Editing a nanobody against a PemK/MazF family toxin

The target is a bacterial toxin of the PemK/MazF family, part of a type II toxin-antitoxin system. The binding site combines hydrophobic side chains and exposed backbone on its beta strands with nearby lysines and arginines.

Target sequence: MAFAGQIVLFRFPQTDLKRGKLRPALIIGKLPGSFDDWLICMITSQTHHHIAGFDNIITIDDADFPQSGLKNTSIIRIGRLAVVDASMLLGAIGEVNPNRLAKIKTNLAQWLSQ

Starting nanobody: QVQLVESGGGLVQPGGSLRLSCVASGFTDSEDYFIITGWFRQAPGKEREGLSRIDHSDSGNTSYSDSVKGRFTISRDNAKNTVYLQMNSLKPEDTAVYYCARLIIDLKTFEFETYWGQGTQVTVSS

Computed backbone of the complex, before any changes:
């Protein structure tokens, strides 16, 4: 059920914690091959982490904010990448619109090709 | 105060079926929370094993462990605040105490808390 453009919650390998904190992430895409592996990038509400001209900001006023599932203006940290197995994805809280995903992929691709 | 109560356990012959229920009380759902309910089991002398989970979004996304995939089905009924586990093709190795657990995540902070039920015994034996 996972797909690129979803905003998901993910967990690090399991301990049975009574309480804790999860991390939101954007799914960039599924890796090629037979494994169920996904490339994600981290999302934070800590606005001072924003790298202007690189990171993507989603604000309360943006048209896709309601469908994103986010509750605060957030930074999609496109350089904070991880590859995770699908079992580490706890669930999708929303998604970004296609134009935002395309811009994020373009920024990432341009950076990597330098 | 969130409370989870499991029911539907019992004795069943190999190849049989059971439906477990997990009824939640003491929490009112809202757009500010993301909720995941899961089923776990623990046999004597073994570690607790995660079996299945369902999120409480409109999509209702599910996940299954390899040990139960294709035999067990998780579902939920929002009107009854109930999550079910339909267990088919039961085997003696499915004998365990079955627990439901609910993960409640605050979407503003991403802090979570986990609540557990008391458990219900399932015994698969001739």
């Amino acid at each position: 059920m996972a797909f690129a453009g979803q905003i998901v919650l993910f967990r690090f390998p399991q301990t049975d914690l009574k309480r804790g904190k999860l991390r939101p992430a954007l799914i960039i895409g599924k890796l090629p091959g037979s494994f169920d592996d996904w490339l994600i990038c981290m999302i934070t509400s800590q606005t001072h982490h924003h790298i202007a001209g690189f990171d993507n900001i989603i604000t309360i006023d943006d048209a896709d904010f309601p469908q994103s599932g986010l509750k605060n203006t957030s930074i999609i940290r496109i350089g904070r990448l991880a590859v995770v197995d699908a079992s580490m994805l706890l669930g999708a809280i929303g998604e970004v619109n296609p134009n935002r995903l395309a811009k994020i992929k373009t920024n990432l691709a341009q950076w990597l090709s330098q | 105060q969130v409370q989870l109560v499991e029911s539907g356990g019992g004795l069943v012959q190999p190849g049989g079926s059971l439906r477990l229920s997990c009824v939640a009380s003491g929490f009112t759902d809202s757009e500010d929370y993301f909720i995941i309910t899961g089923w776990f089991r623990q046999a004597p002398g073994k570690e607790r094993e995660g079996l299945s989970r369902i999120d409480h979004s409109d999509s209702g996304n599910t996940s299954y462990s390899d040990s139960v995939k294709g035999r067990f089905t998780i579902s939920r009924d929002n009107a009854k605040n109930t999550v079910y586990l339909q267990m088919n093709s039961l085997k003696p190795e499915d004998t365990a105490v079955y627990y439901c657990a609910r993960l409640i995540i605050d979407l503003k902070t991403f802090e979570f808390e986990t609540y557990w039920g008391q458990g219900t015994q399932v015994t698969v034996s001739s």

All structures and binding outcomes here are computed, and none has experimental support. Residues are numbered sequentially along each chain, not by an antibody scheme. Edits are always to the binder, and each mutant is built from and compared with the working design, the best so far.

1. Phe112 to Tyr alters a CDR3 residue that lies against target Leu17 and Arg19 through Leu22, with a backbone hydrogen bond to Gly20. For predicted binding, the edit is about neutral, and it is dropped. Tyrosine keeps everything except the Leu17 contact, so its hydroxyl seems to be tolerated without adding much.

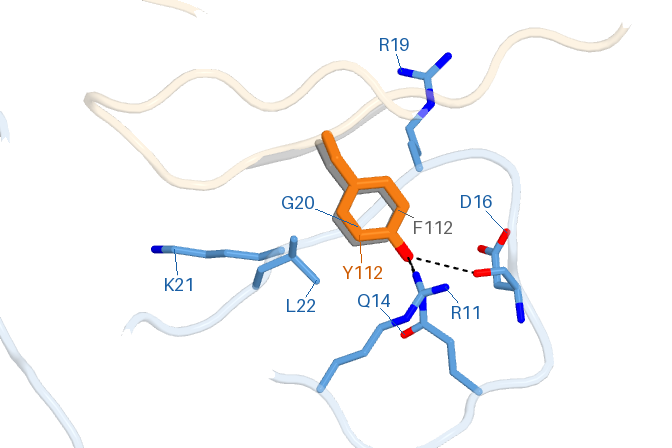
Phe112 to Tyr, with the old side chain gray, the new one orange, and target residues including Arg19 through Leu22 blue. Throughout, dashed lines are the polar contacts of just the one model drawn; only those that persist from model to model count as bonds in the text.

2. This mutant combines Asp32 to Arg, Ile105 to Ala, Phe112 to Met and Glu113 to Leu. On the target, Asp32 grazes Lys71, Ile105 meets Leu9 and Leu22, Phe112 covers the Gly20 strand, and Glu113 touches Lys18 and salt-bridges Arg19. With these edits, the binder is expected to bind about as tightly, and none is kept. Packing thins, and both the salt bridge and binder Arg53's bond to target Leu89 disappear. The surviving backbone bond to target Gly20 and a new one from binder Thr109 to target Lys21 may cushion the losses.

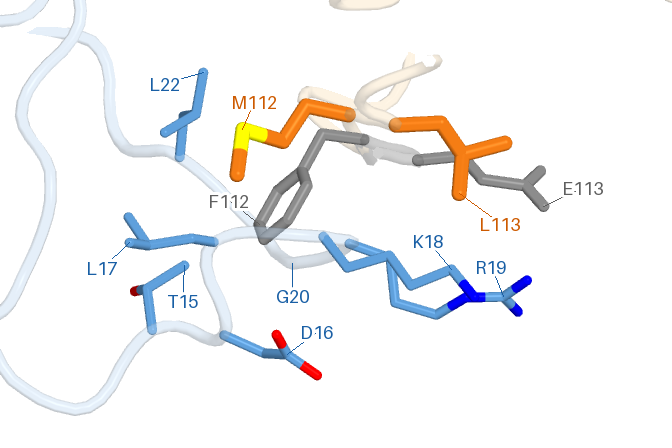
Phe112 to Met and Glu113 to Leu beside target Lys18, Arg19, Gly20 and Leu22.

3. Leu103 to Ser comes with Thr114 to Ala. Leu103 only brushes target Leu22 and Leu90, while Thr114 hydrogen-bonds to target Leu17 and Lys18. There is reason to expect that the pair makes binding stronger, and this becomes the working design. Ala114 loses the Leu17 bond but keeps its backbone pairing with Lys18, and Ser103 has no lasting contact. In CDR2, Arg53 gains a bond to target Ser87, and Asp55 engages target Gly91 and Ala92. The benefit may therefore be indirect, and neither edit can be credited alone.

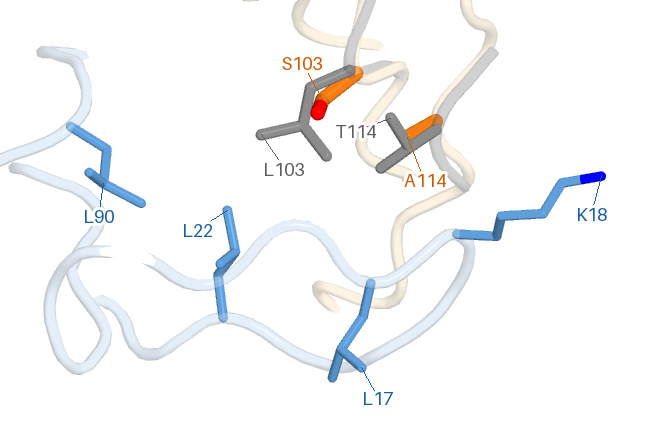
Thr114 to Ala and Leu103 to Ser with target Leu17, Lys18, Leu22 and Leu90.

4. Phe34 to Ile is paired with Thr109 to Glu. Phe34, in CDR1, rests on target Leu9, Gly91, Ala92 and Ile93, while Thr109 skims target Lys21. This binder is predicted to engage the target far less tightly than the working design and is discarded. It cannot be placed reliably on the target, so contacts cannot explain the loss or assign it to either edit.

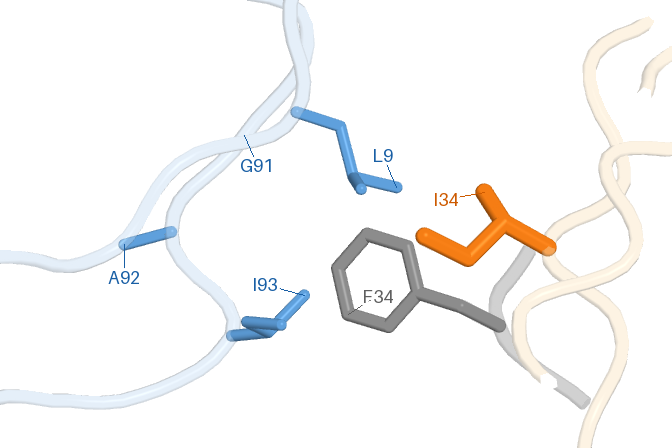
Phe34 to Ile with target Leu9, Gly91, Ala92 and Ile93.

5. Arg53 to Lys changes a residue that hydrogen-bonds to the target backbone at Ser87, Leu89 and Leu90 and leans on Leu90. The modelled complex is likely looser, so arginine stays. Lysine bonds only to Leu89 and Leu90, and binder Asp55 and Asn61 also lose contacts. The charge is unchanged, which suggests that arginine's broad, multi-donor tip is what suits this backbone.

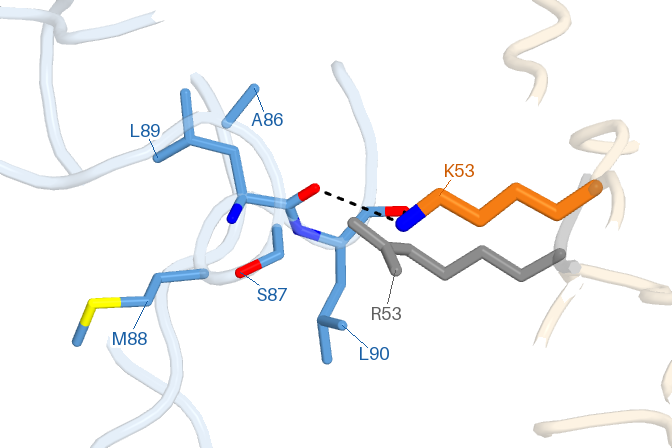
Arg53 to Lys beside target Ala86 through Leu90.

6. Leu107 to Ser replaces a CDR3 side chain lying against target Lys71 and Ile93. The edit is predicted to reduce affinity sharply and is dropped. Serine loses Ile93, while binder Glu31 loses its bond to target Lys71 and binder Phe34 slips off target Leu9 and Gly91. A salt bridge appears between binder Lys69 and target Asp36. Leucine's hydrophobic bulk probably helps seat CDR1 as well as its own loop.

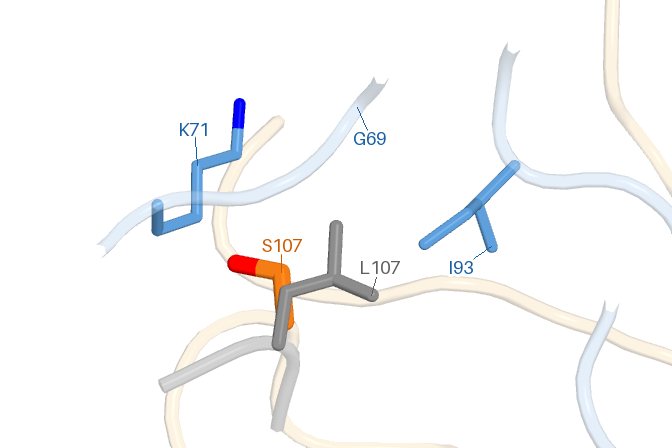
Leu107 to Ser with target Gly69, Lys71 and Ile93.

7. Asp55 to Leu swaps a residue that touches target Gly91 and hydrogen-bonds to the Ala92 backbone. As far as predicted binding goes, the edit is detrimental, and aspartate remains. Leucine only grazes target Leu90 and Gly91, and binder Arg53 loses much of its hold. The likely problem is that a nonpolar side chain cannot accept the backbone's hydrogen bond.

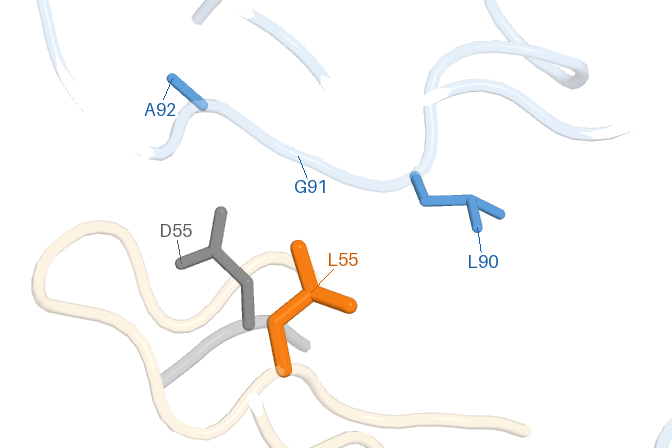
Asp55 to Leu beside target Leu90, Gly91 and Ala92.

8. Asp58 to Pro accompanies Phe112 to Tyr. Asp58 has no stable partner, while Phe112 now touches target Arg11 and Arg19 through Leu22. The binder is expected to bind about as tightly, and the working design stands. Pro58 also finds no partner, and Tyr112 trades the Arg11 contact for a bond to the backbone of target Asp16, apparently an even exchange.

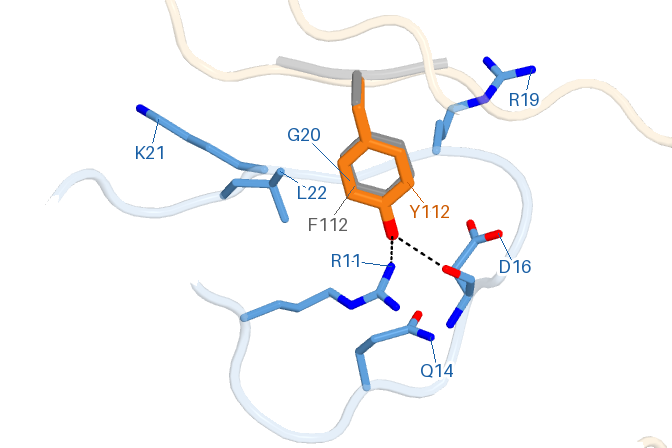
Phe112 to Tyr with target Arg11, Asp16 and Arg19 through Leu22.

9. This mutant carries Phe34 to Ile, Leu107 to Asn, Lys108 to Asn and Phe112 to Tyr. On the target, Phe34 and Leu107 share Ile93, Leu107 and Lys108 share Lys71, and Phe112 covers the Gly20 strand. There is reason to expect much weaker binding, and the set is rejected. No dependable complex emerges to explain why. Asparagine at 107 is a suspect, given the result with serine, but no edit is isolated.

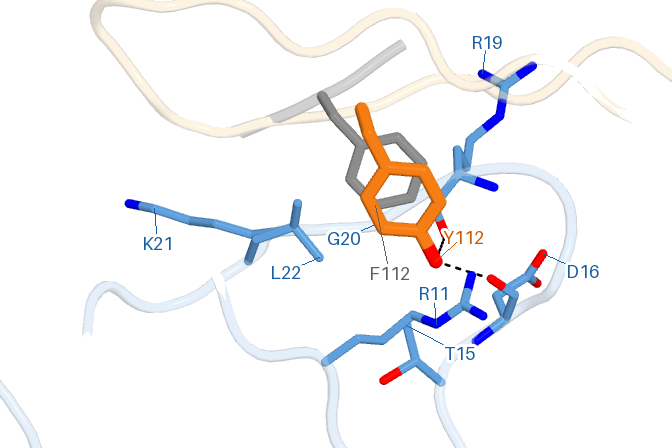
Phe112 to Tyr near target Arg11, Thr15, Asp16 and Arg19 through Leu22.

10. Ser59 to Phe enlarges a CDR2 residue with no consistent target contact. The mutant is predicted to engage the target more tightly and becomes the working design. The ring settles against target Phe3, Ala92, Gly94 and Glu95. Binder Ser57 gains a bond to the Ala92 backbone, and binder Asn61 adds contacts with target Met1 and Gln6. The ring probably covers surface that serine cannot reach.

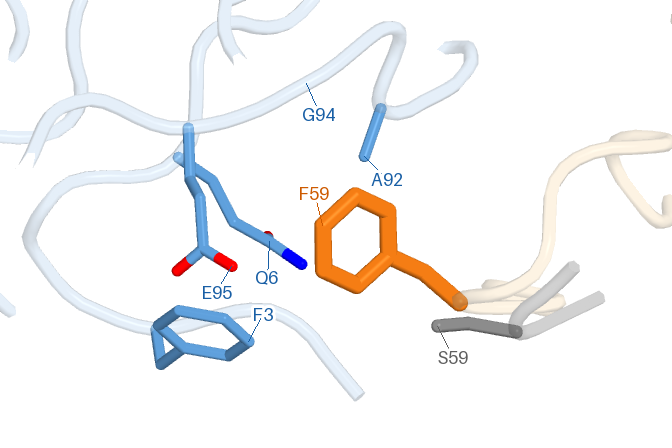
Ser59 to Phe with target Phe3, Gln6, Ala92, Gly94 and Glu95.

11. Asp55 to Ser shortens the side chain that meets target Gly91 and bonds to Ala92. The computed complex is likely looser, so Asp55 stays. Serine makes only glancing contact with target Leu90 and Gly91, binder Asn61 shifts toward target Gly91 and Ala92, and binder Phe59 loses target Glu95. Polarity alone seems insufficient without aspartate's reach or charge.

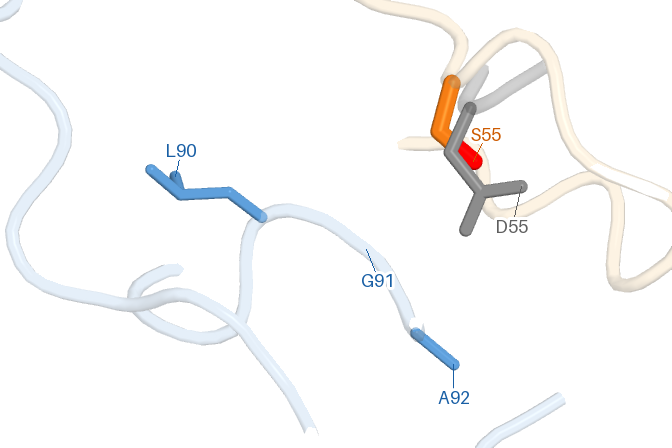
Asp55 to Ser beside target Leu90, Gly91 and Ala92.

12. Asp58 to Arg reverses the charge of a residue that has no regular contact with the target. The edit is predicted to enhance affinity and is carried forward. Arginine forms a salt bridge with target Glu95 and a hydrogen bond to the Gln67 backbone. A long, positive side chain plausibly suits this acidic neighbour better than a short, negative one.

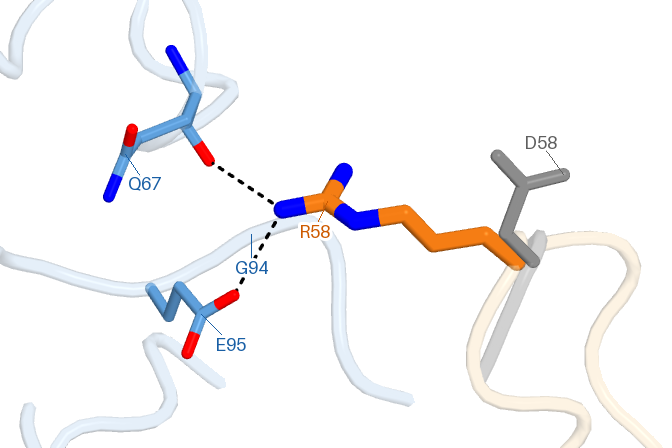
Asp58 to Arg with target Gln67, Gly94 and Glu95.

13. Phe59 to Leu replaces the ring resting on target Phe3, Ala92, Gly94 and Glu95. For modelled binding the edit is detrimental, and it is dropped. Leucine merely brushes Phe3, and binder Ser57 and Arg58 lose their bonds to the target. The ring appears to support its neighbours' contacts too.

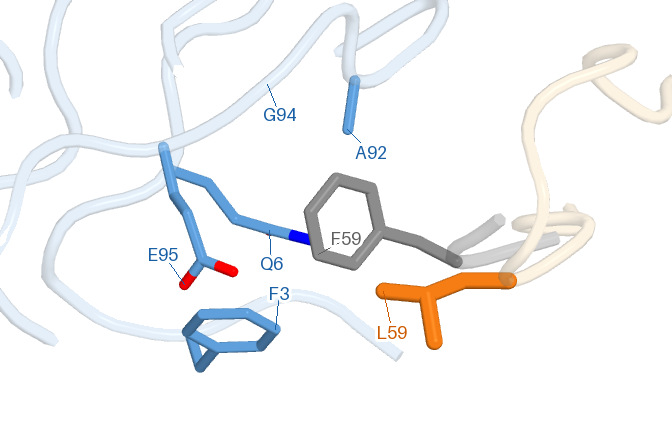
Phe59 to Leu with target Phe3, Ala92, Gly94 and Glu95.

14. Phe59 to Ile puts a beta-branched side chain at the same patch around target Phe3 and Gly94. With it, the binder is expected to bind far less tightly, so phenylalanine remains. Isoleucine holds no lasting contact, and the bonds from binder Ser57 and Arg58 vanish again. Size and flatness seem to matter here beyond hydrophobicity.

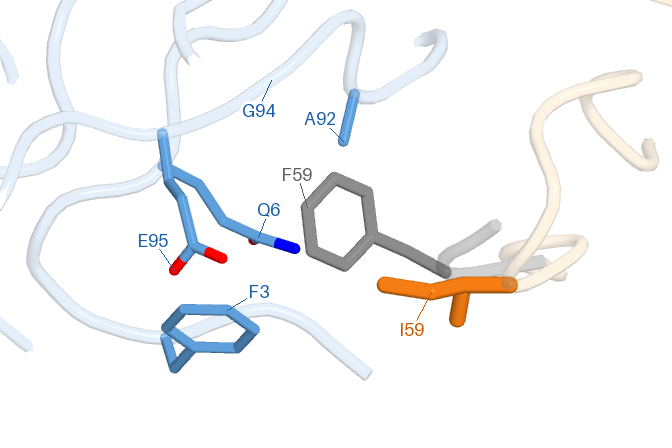
Phe59 to Ile with target Phe3, Ala92, Gly94 and Glu95.

15. Phe34 to Val shrinks the residue covering target Leu9 and Gly91 through Ile93. There is reason to expect that binding is neither much stronger nor much weaker, and Phe34 stays. Valine touches only Ile93, so the ring looks dispensable in this design. The earlier mutants with Ile34 may have suffered from their other edits, or from having less support in CDR2.

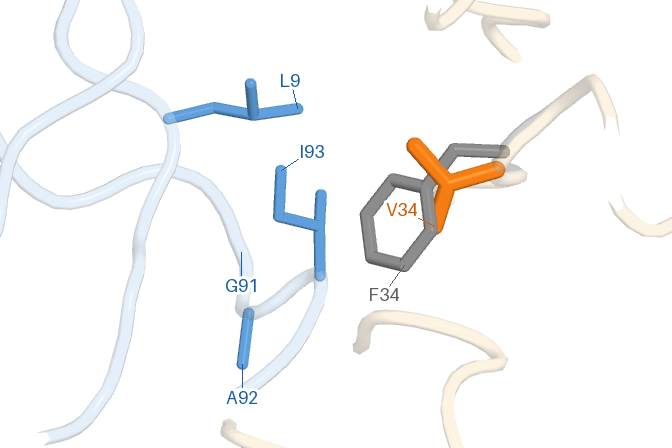
Phe34 to Val with target Leu9, Gly91, Ala92 and Ile93.

16. This mutant joins Asn61 to Leu, Lys108 to Asn, Phe112 to Tyr and Glu113 to Ile. On the target, Asn61 bonds to Met1 and Gln6, Lys108 touches Lys71, Phe112 covers Arg19 through Leu22, and Glu113 now only skims Lys18 and Arg19. Together the edits are predicted to enhance affinity, and all are kept. Leu61 nestles against target Met1, Ala2, Leu89 and Gly91, and Tyr112 adds a hydrogen bond to target Arg11, though binder Arg58 loses its bond to target Gln67. Contacts at 108 and 113 are unchanged. Leu61's packing may contribute, but no edit is isolated here.

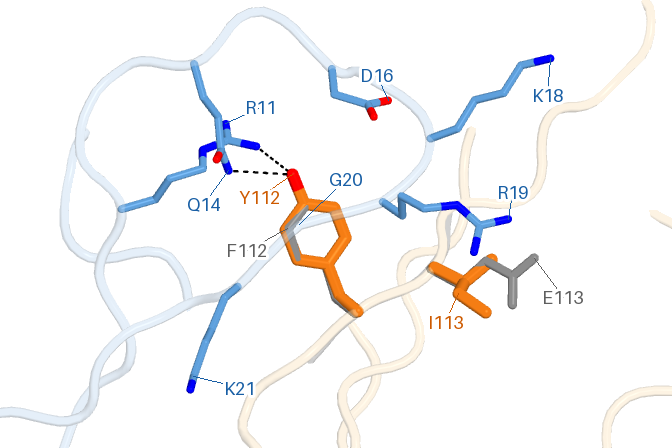
Phe112 to Tyr and Glu113 to Ile near target Arg11 and Lys18 through Lys21.

That mutant is the best design overall, with a confidently modelled interface and far better predicted binding than the start. It carries Asp58 to Arg, Ser59 to Phe, Asn61 to Leu, Leu103 to Ser, Lys108 to Asn, Phe112 to Tyr, Glu113 to Ile and Thr114 to Ala.

Final sequence: QVQLVESGGGLVQPGGSLRLSCVASGFTDSEDYFIITGWFRQAPGKEREGLSRIDHSRFGLTSYSDSVKGRFTISRDNAKNTVYLQMNSLKPEDTAVYYCARSIIDLNTFEYIAYWGQGTQVTVSS

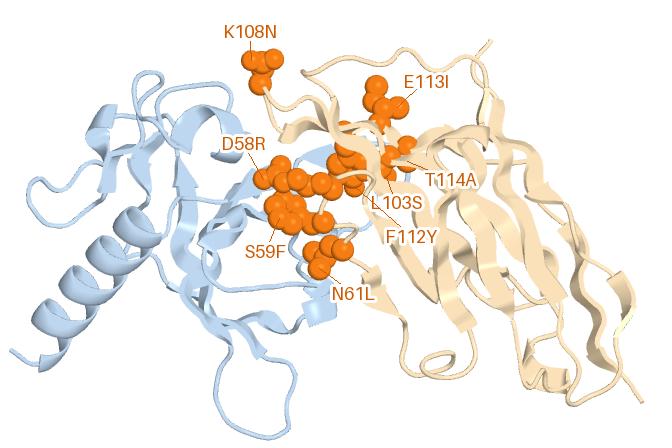
The final complex, with the target pale blue, the binder pale orange and side chains that differ from the start as orange spheres.

The predictions favor a binder whose CDR2 grips the target from Ser87 to Glu95. That means arginine at binder position 53 and aspartate at 55 to bond with exposed backbone, arginine at 58 to pair with target Glu95, and an aromatic ring at 59 beside target Phe3. Leucine at 61 fits as part of a favorable combination.

In CDR3, they favor leucine at 107 against target Ile93, while binder positions 110, 112 and 114 pair backbone to backbone with target Leu22, Gly20 and Lys18. Side chains at 112 and 113 are more forgiving, and CDR1 position 34 accepts valine in a design with the reinforced CDR2. The predictions argue against lysine at 53, leucine or serine at 55, branched aliphatic residues at 59, small polar residues at 107, and Ile34 combined with Glu109.